Fitting a helical minibinder to hematopoietic prostaglandin D synthase

A protein surface that mixes aromatic rings with acidic side chains poses a double chemical problem. A partner has to cover the rings closely enough to displace water, while leaving the charges either solvated or paired. Here that surface belongs to the GST C-terminal domain of chicken hematopoietic prostaglandin D synthase, and the partner is a 91-residue minibinder. All structures and binding effects described here are computed; none is measured.

The target sequence: TPVEQALADAIVDTIDDFMMLFPWAEKNQDVKEKAFNDILTNKAPELLKDLDTFLGDKKWFVGKSVTWADFYWDVCSTTLLSYKADLADKYPRLLALRDRVEALPAIAAWIQKRPKTAI

The starting binder: SPKKKRQKKLRKLQRQLDELKRRMAKLSPAQRAMLIPFAQALYAFITYTTAKVDAAGDDSPDAADMDAEIAQIAAPVRELRRRVRIMEALN

Predicted starting complex, target first:
Amino acid sequence: TPVEQALADAIVDTIDDFMMLFPWAEKNQDVKEKAFNDILTNKAPELLKDLDTFLGDKKWFVGKSVTWADFYWDVCSTTLLSYKADLADKYPRLLALRDRVEALPAIAAWIQKRPKTAI
Amino acid sequence: SPKKKRQKKLRKLQRQLDELKRRMAKLSPAQRAMLIPFAQALYAFITYTTAKVDAAGDDSPDAADMDAEIAQIAAPVRELRRRVRIMEALN
Repeated sequence: TPVEQALADAIVDTIDDFMMLFPWAEKNQDVKEKAFNDILTNKAPELLKDLDTFLGDKKWFVGKSVTWADFYWDVCSTTLLSYKADLADKYPRLLALRDRVEALPAIAAWIQKRPKTAI
Repeated sequence: SPKKKRQKKLRKLQRQLDELKRRMAKLSPAQRAMLIPFAQALYAFITYTTAKVDAAGDDSPDAADMDAEIAQIAAPVRELRRRVRIMEALN
């Protein structure tokens, strides 16, 4: 529905705004690492708390079936967890959502077949 | 048939995303890092929706859901195209 699509878009925008905080172009590795660590320690918990609150006990972020928001969360959280493996330990419902997305049969098959490249 | 129309729309979206992936390969590593999660999520969504459409019959009770999902893919593909154009212009 239009309302559900708007909610899904808002979640994606929220995650996207957070991902844009990282200094991806920073050439000084010490500066880059310190900024990444600061963001993951001091800003990521606010995002995760908000997402966890919105998800609540629902199966998906929005509606009765998987949406773009669920896929974006899975992809972005995979990147974030690669930098800080314990990032979402306090938010088991968000971790369970990742498991549900990746267990979708077409997605599980796609993950096994895709090349191990950036894209 | 409705199934064939949905499959055609998804193949078109897939081709558009593949073109954007090729254009992204020419961007700087930092620019790609900003776009890769967006592109990966779109590939996942197309993969999921394609499997759903392929498994469904022409009289599927999920017809409205499938049409909504296809529509939901098109807008982020346009947004990714916009971001790629911006990044290309900055080079």

At the start, the binder's second helix lies across target W68, F71, Y72 and W110. Its third helix also meets target W68, and binder R83 forms a salt bridge with target D16. Each step makes swaps in the reference, the best binder so far, and is judged against it.

With L42→F/F45→I, predicted binding weakens. Binder position 42 still rests on target W68, and 45 on target T67, W68 and F71, but binder Q72 loses its packing against W68. Since the swapped residues keep their partners, a poorer match of shapes is a plausible cause. The start remains the reference.

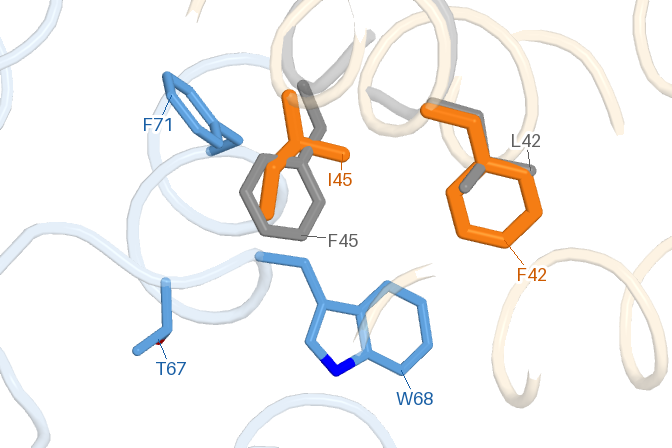
L42→F/F45→I beside target T67, W68 and F71, with old side chains in gray, new ones in orange and target residues in blue. Dashes in these pictures mark polar contacts in a single prediction; only those that persist from model to model count as bonds in the text.

Applied to this binder, E69→M/Q72→K is predicted to be roughly neutral. Methionine drops the glutamate's faint contact with target S65. Lysine gives up the glutamine's packing and backbone hydrogen bond with target W68, and lies against target Q5 instead. The old contacts appear replaceable, but neither swap is kept.

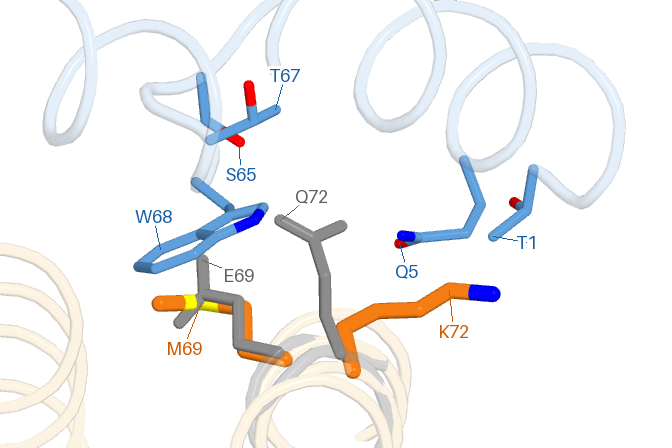
E69→M/Q72→K with target Q5, S65 and W68.

For the M24→R/A41→L variant, the modelled strength of binding shrinks sharply. Binder position 24 has no lasting contact in either form. Binder A41 nestles among target W68, F71 and Y72, whereas leucine meets target F71 and I107, with the binder in a different pose. The larger side chain probably cannot fit the original arrangement.

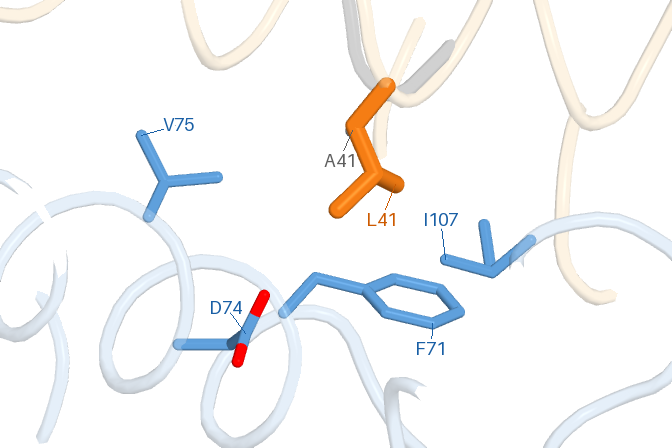
A41→L near target F71 and I107, with the old binder laid onto the new pose.

The expected effect of A30→S/A41→I on affinity is strongly detrimental. In the reference, binder A30 touches target W24 and A25, and binder A41 faces the aromatic cluster. The variant cannot be placed reliably, so its contacts are unknown. Crowding by the branched isoleucine is a reasonable guess.

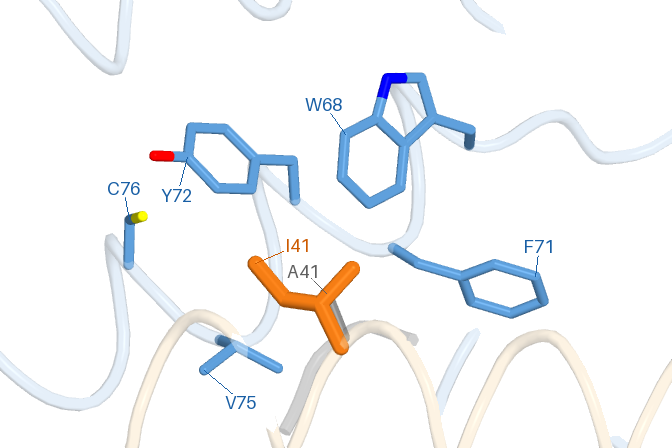
A41→I with target W68, F71 and Y72.

Carrying Q40→W/A41→Y, the binder is predicted to bind less well than the reference. Tryptophan keeps the glutamine's contact with target V75 and adds target W110, R114, A118 and I119. However, binder position 41 loses target F71, while binder A30 and T47 slip off target A25 and W110, respectively. A wider footprint does not seem to make up for a disturbed center.

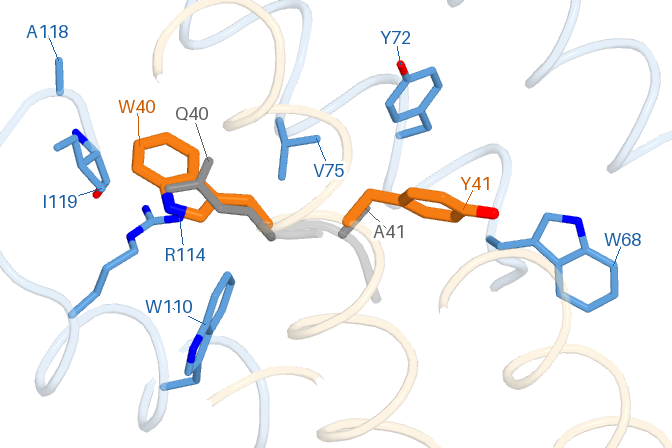
Q40→W/A41→Y among target W68, Y72, V75, W110 and I119.

The step Y43→Q/A44→L improves computed affinity. Glutamine stays against target W110, as the tyrosine does. Leucine retains the alanine's contacts with target F71 and W110 and also reaches target I107, plausibly filling nonpolar space that a methyl group leaves empty. Although binder Q72 no longer presses on target W68, this variant becomes the reference.

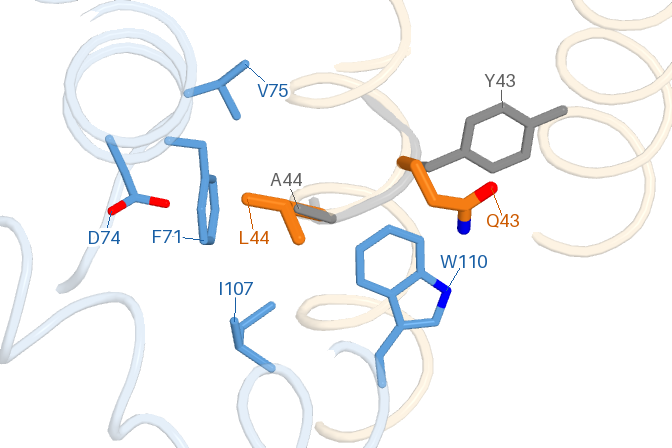
Y43→Q/A44→L with target F71, I107 and W110.

With F38→I/A41→Y, predicted binding weakens greatly. In the reference, binder F38 leans on target W68 and Y72, and binder A41 touches those rings as well as target F71 and V75. No trustworthy pose emerges for the variant. Removing one ring and forcing in another may spoil the fit, but there are no new contacts to confirm it.

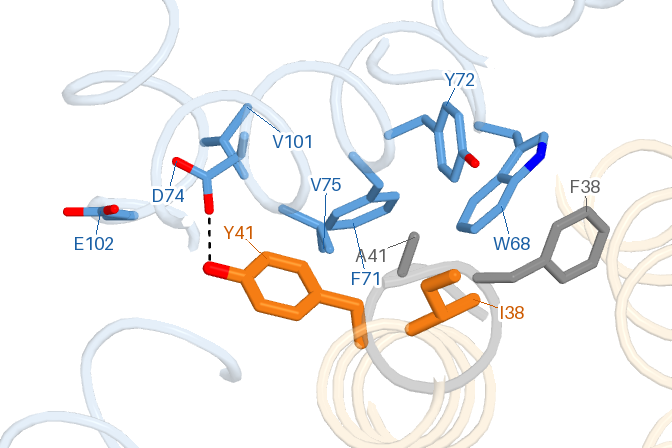
F38→I/A41→Y with target W68, F71, Y72 and V75.

Applied to the reference, I36→T/L42→I is predicted to make little difference to binding. The contacts of binder position 36 with target I119, and of 42 with target W68, both become marginal. Binder A30 gains target W24 while binder A41 loses target V75. Some loosening appears tolerable, and the reference stands.

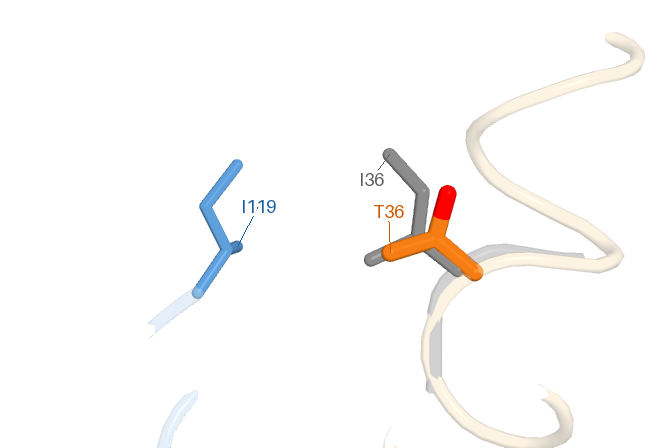
I36→T next to target I119.

For the A30→L/Q43→V variant, the expected strength of binding falls. The new side chains keep the old partners, target A25 and W110, respectively. Elsewhere, binder E69 gains a hydrogen bond to target S65, but binder A33 leaves target W24 and binder A41 leaves target V75. The swaps may shift how the second helix sits.

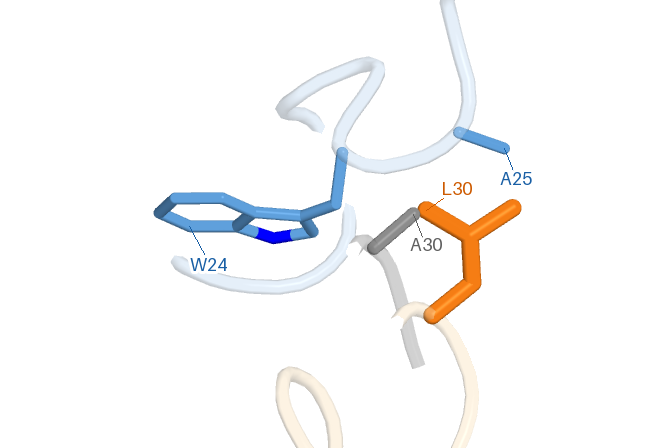
A30→L beside target W24 and A25.

The modelled effect of A30→G/D65→E on affinity is beneficial. Alanine rests on target A25, whereas glycine only grazes that residue and target W24. On the third helix, glutamate makes a hydrogen bond to target S65, where the shorter aspartate has no stable partner. The extra methylene probably supplies the reach, though glycine may share the credit. Both swaps enter the reference.

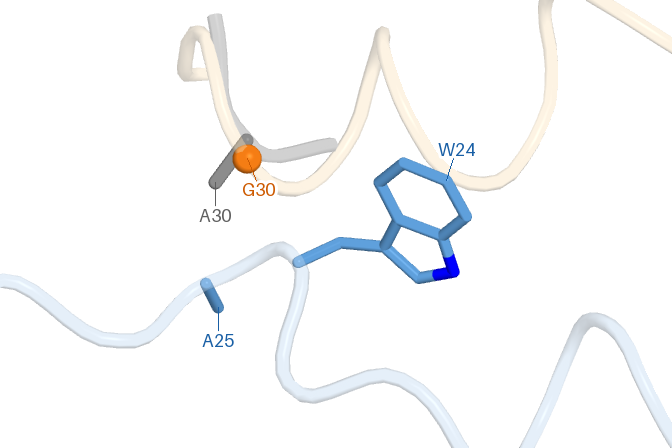
A30→G beside target W24 and A25.

Carrying M24→L/I36→F, the binder is essentially unchanged in predicted binding. Both binder positions face target I119: leucine touches it less than methionine does, and phenylalanine maintains the isoleucine's contact. Binder Q40 also picks up target W110. This edge of the interface seems to accept different nonpolar shapes, and the swaps are not retained.

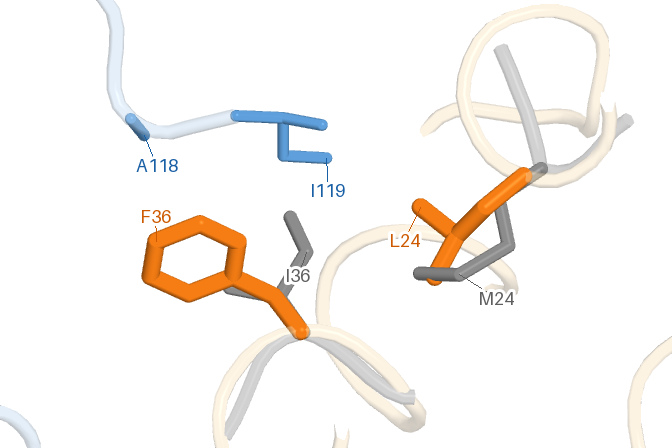
M24→L/I36→F with target A118 and I119.

The step I36→S/L44→A weakens computed affinity. Serine lets go of target I119, and alanine loses the leucine's reach to target V75 and I107 while keeping target F71 and W110. Both swaps remove nonpolar surface. Because a marginal contact at binder position 36 is tolerated with threonine, the shortening at 44 is the likelier cause.

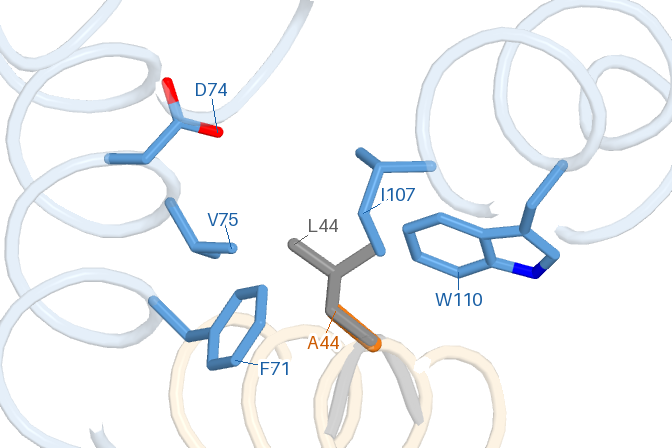
L44→A with target F71, V75, I107 and W110.

With A41→E/Q43→M, predicted binding weakens severely. Methionine keeps target W110 and adds target I119. Glutamate stays among target W68, F71 and Y72 but lacks the alanine's contact with target V75. A carboxylate enclosed by aromatic rings sheds water without gaining a countercharge, which may explain so large a loss from such similar contacts.

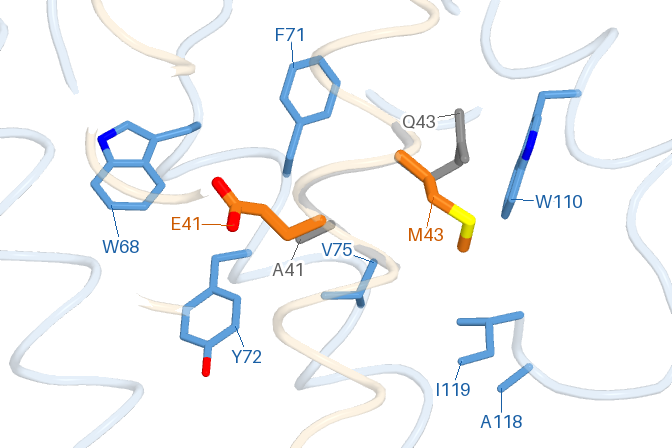
A41→E/Q43→M among target W68, F71, Y72, W110 and I119.

Applied to the reference, L44→E/Y48→F is predicted to be about neutral. Phenylalanine preserves the tyrosine's contacts with target V66, F71 and L104, suggesting that the hydroxyl is dispensable. Glutamate still reaches target F71, V75 and I107, but loses target W110 and approaches the like charge of target D74. The contacts do not explain why this costs so little. Neither swap is carried forward.

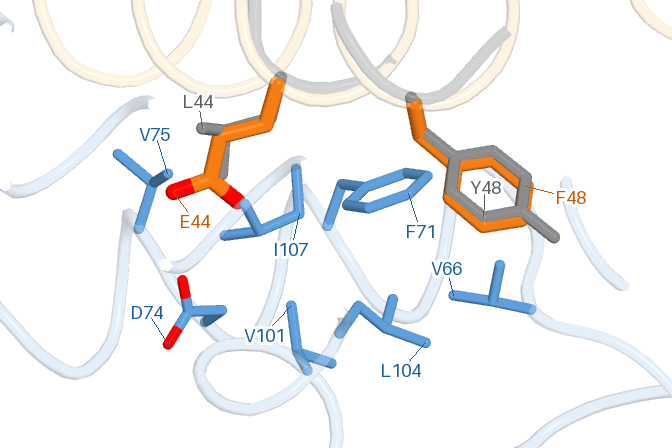
L44→E/Y48→F with target V66, F71, D74, L104 and I107.

For the Q40→Y/P76→F variant, the modelled strength of binding stays about level. Tyrosine adds target W110 to the glutamine's contact with target V75, and phenylalanine takes over from proline against target W68. Both sites apparently have room for a ring, but the pair brings no clear gain and the reference stays.

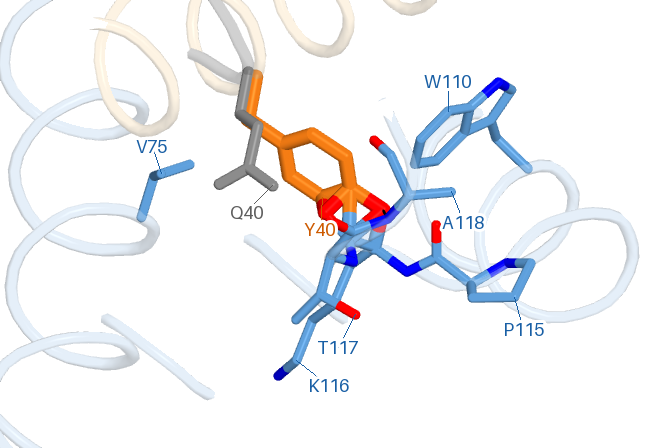
Q40→Y near target V75 and W110.

The expected effect of A41→Y/P76→Y on affinity is detrimental. Binder Y76 keeps target W68, reaches target V12 and hydrogen bonds to target D9, while binder Q72 also engages D9 and W68. Yet binder position 41 loses target V75, and binder F38 and L42 both come off W68. Bulk at 41 plausibly pries the second helix away, outweighing the new bonds.

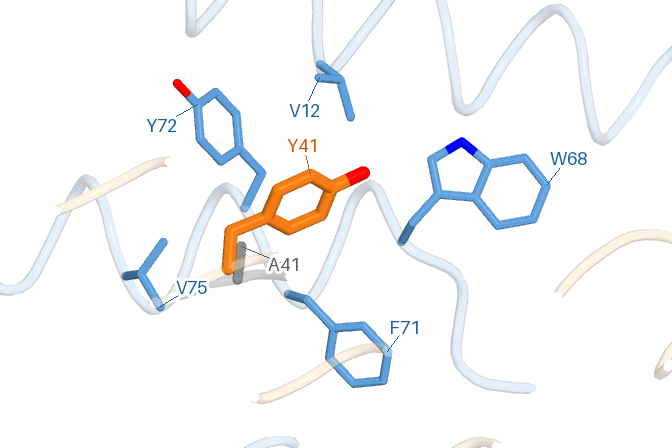
A41→Y with target W68, F71, Y72 and V75.

Carrying Q43→R/L44→F, the binder is predicted to bind about as well as the reference. Arginine replaces glutamine along target W110. Phenylalanine covers the leucine's partners, target F71, V75, I107 and W110, and extends to target I111. This patch seems to accept extra bulk without rewarding it, and the swaps are set aside.

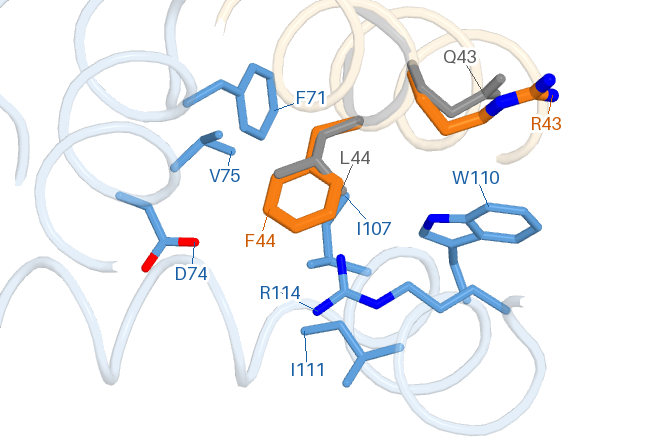
Q43→R/L44→F with target F71, I107, W110 and I111.

The step L42→V/Q43→Y greatly weakens computed affinity. Tyrosine still meets target W110, but valine loses the leucine's hold on target W68, and binder A41 and L44 both part from target V75. Valine may be too short, and the returning tyrosine may also unsettle the helix; the pair does not separate these effects.

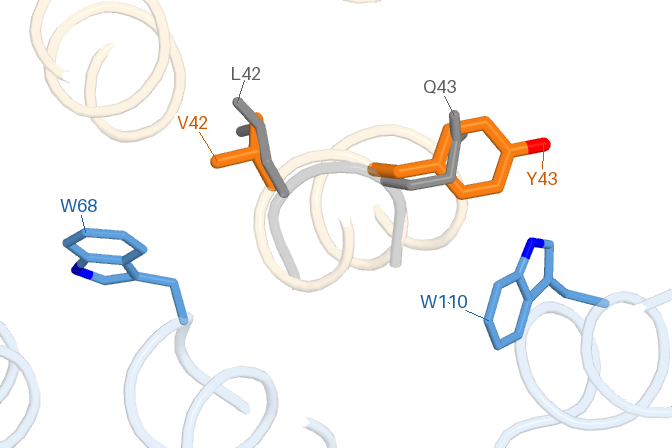
L42→V/Q43→Y beside target W68 and W110.

With Q72→K/P76→I, predicted binding improves. Binder position 72 exchanges a contact with target Q5 for a salt bridge with target D9, and isoleucine succeeds proline against target W68. The same lysine makes no such bridge in the earlier step with E69→M, so context appears to matter. Removing a proline from the third helix may help position it. Both swaps are kept.

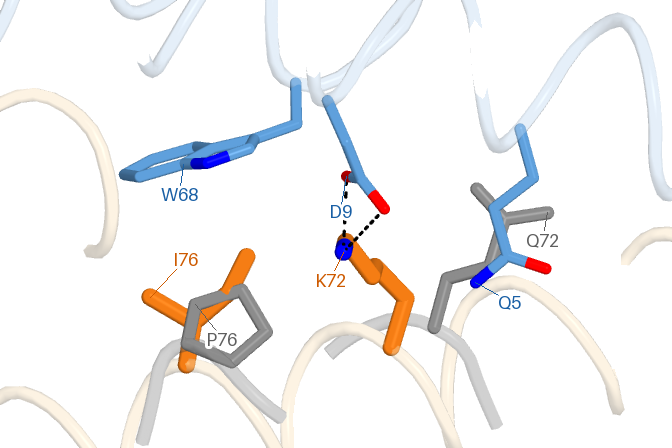
Q72→K/P76→I with target Q5, D9 and W68.

This variant is the best of the series. It carries A30→G/Y43→Q/A44→L/D65→E/Q72→K/P76→I, its interface is modelled with confidence, and it is predicted to bind far better than the start.

Its sequence: SPKKKRQKKLRKLQRQLDELKRRMAKLSPGQRAMLIPFAQALQLFITYTTAKVDAAGDDSPDAAEMDAEIAKIAAIVRELRRRVRIMEALN

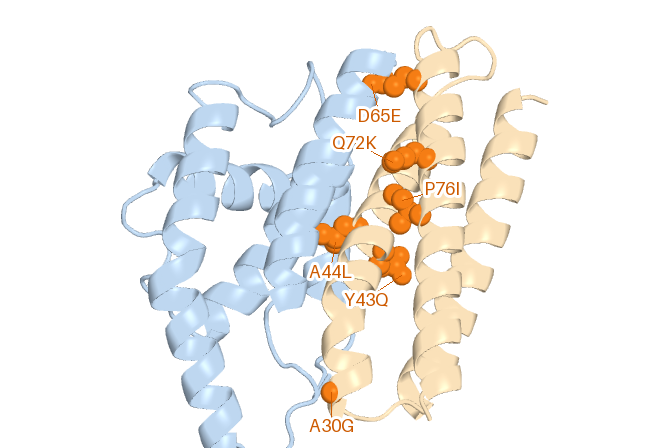
The whole final complex, with the target in pale blue, the binder in pale orange and side chains that differ from the start as orange spheres.

The predictions favor a helix fitted closely to the target's aromatic surface, with binder F38, L42 and F45 around target W68, and an aromatic ring at binder position 48 against target V66, F71 and L104. At binder position 41 they favor alanine: every variant with leucine, isoleucine, tyrosine or glutamate there fares worse, although each also carries another swap. Position 44 appears to need a side chain long enough to reach target I107, with leucine a sound choice. Glutamine serves at binder position 43 and glycine at 30, while 36 and 40 seem more permissive.

Around this core, the predictions favor polar partners on the third helix: binder E65 for target S65, binder K72 for target D9 and binder R83 for target D16, together with binder I76 against target W68. They argue against bulk or charge at binder position 41 and, less certainly, against shortening 42 or 44 or removing the ring at 45. Added contacts at the rim are not expected to rescue a poor fit at the center.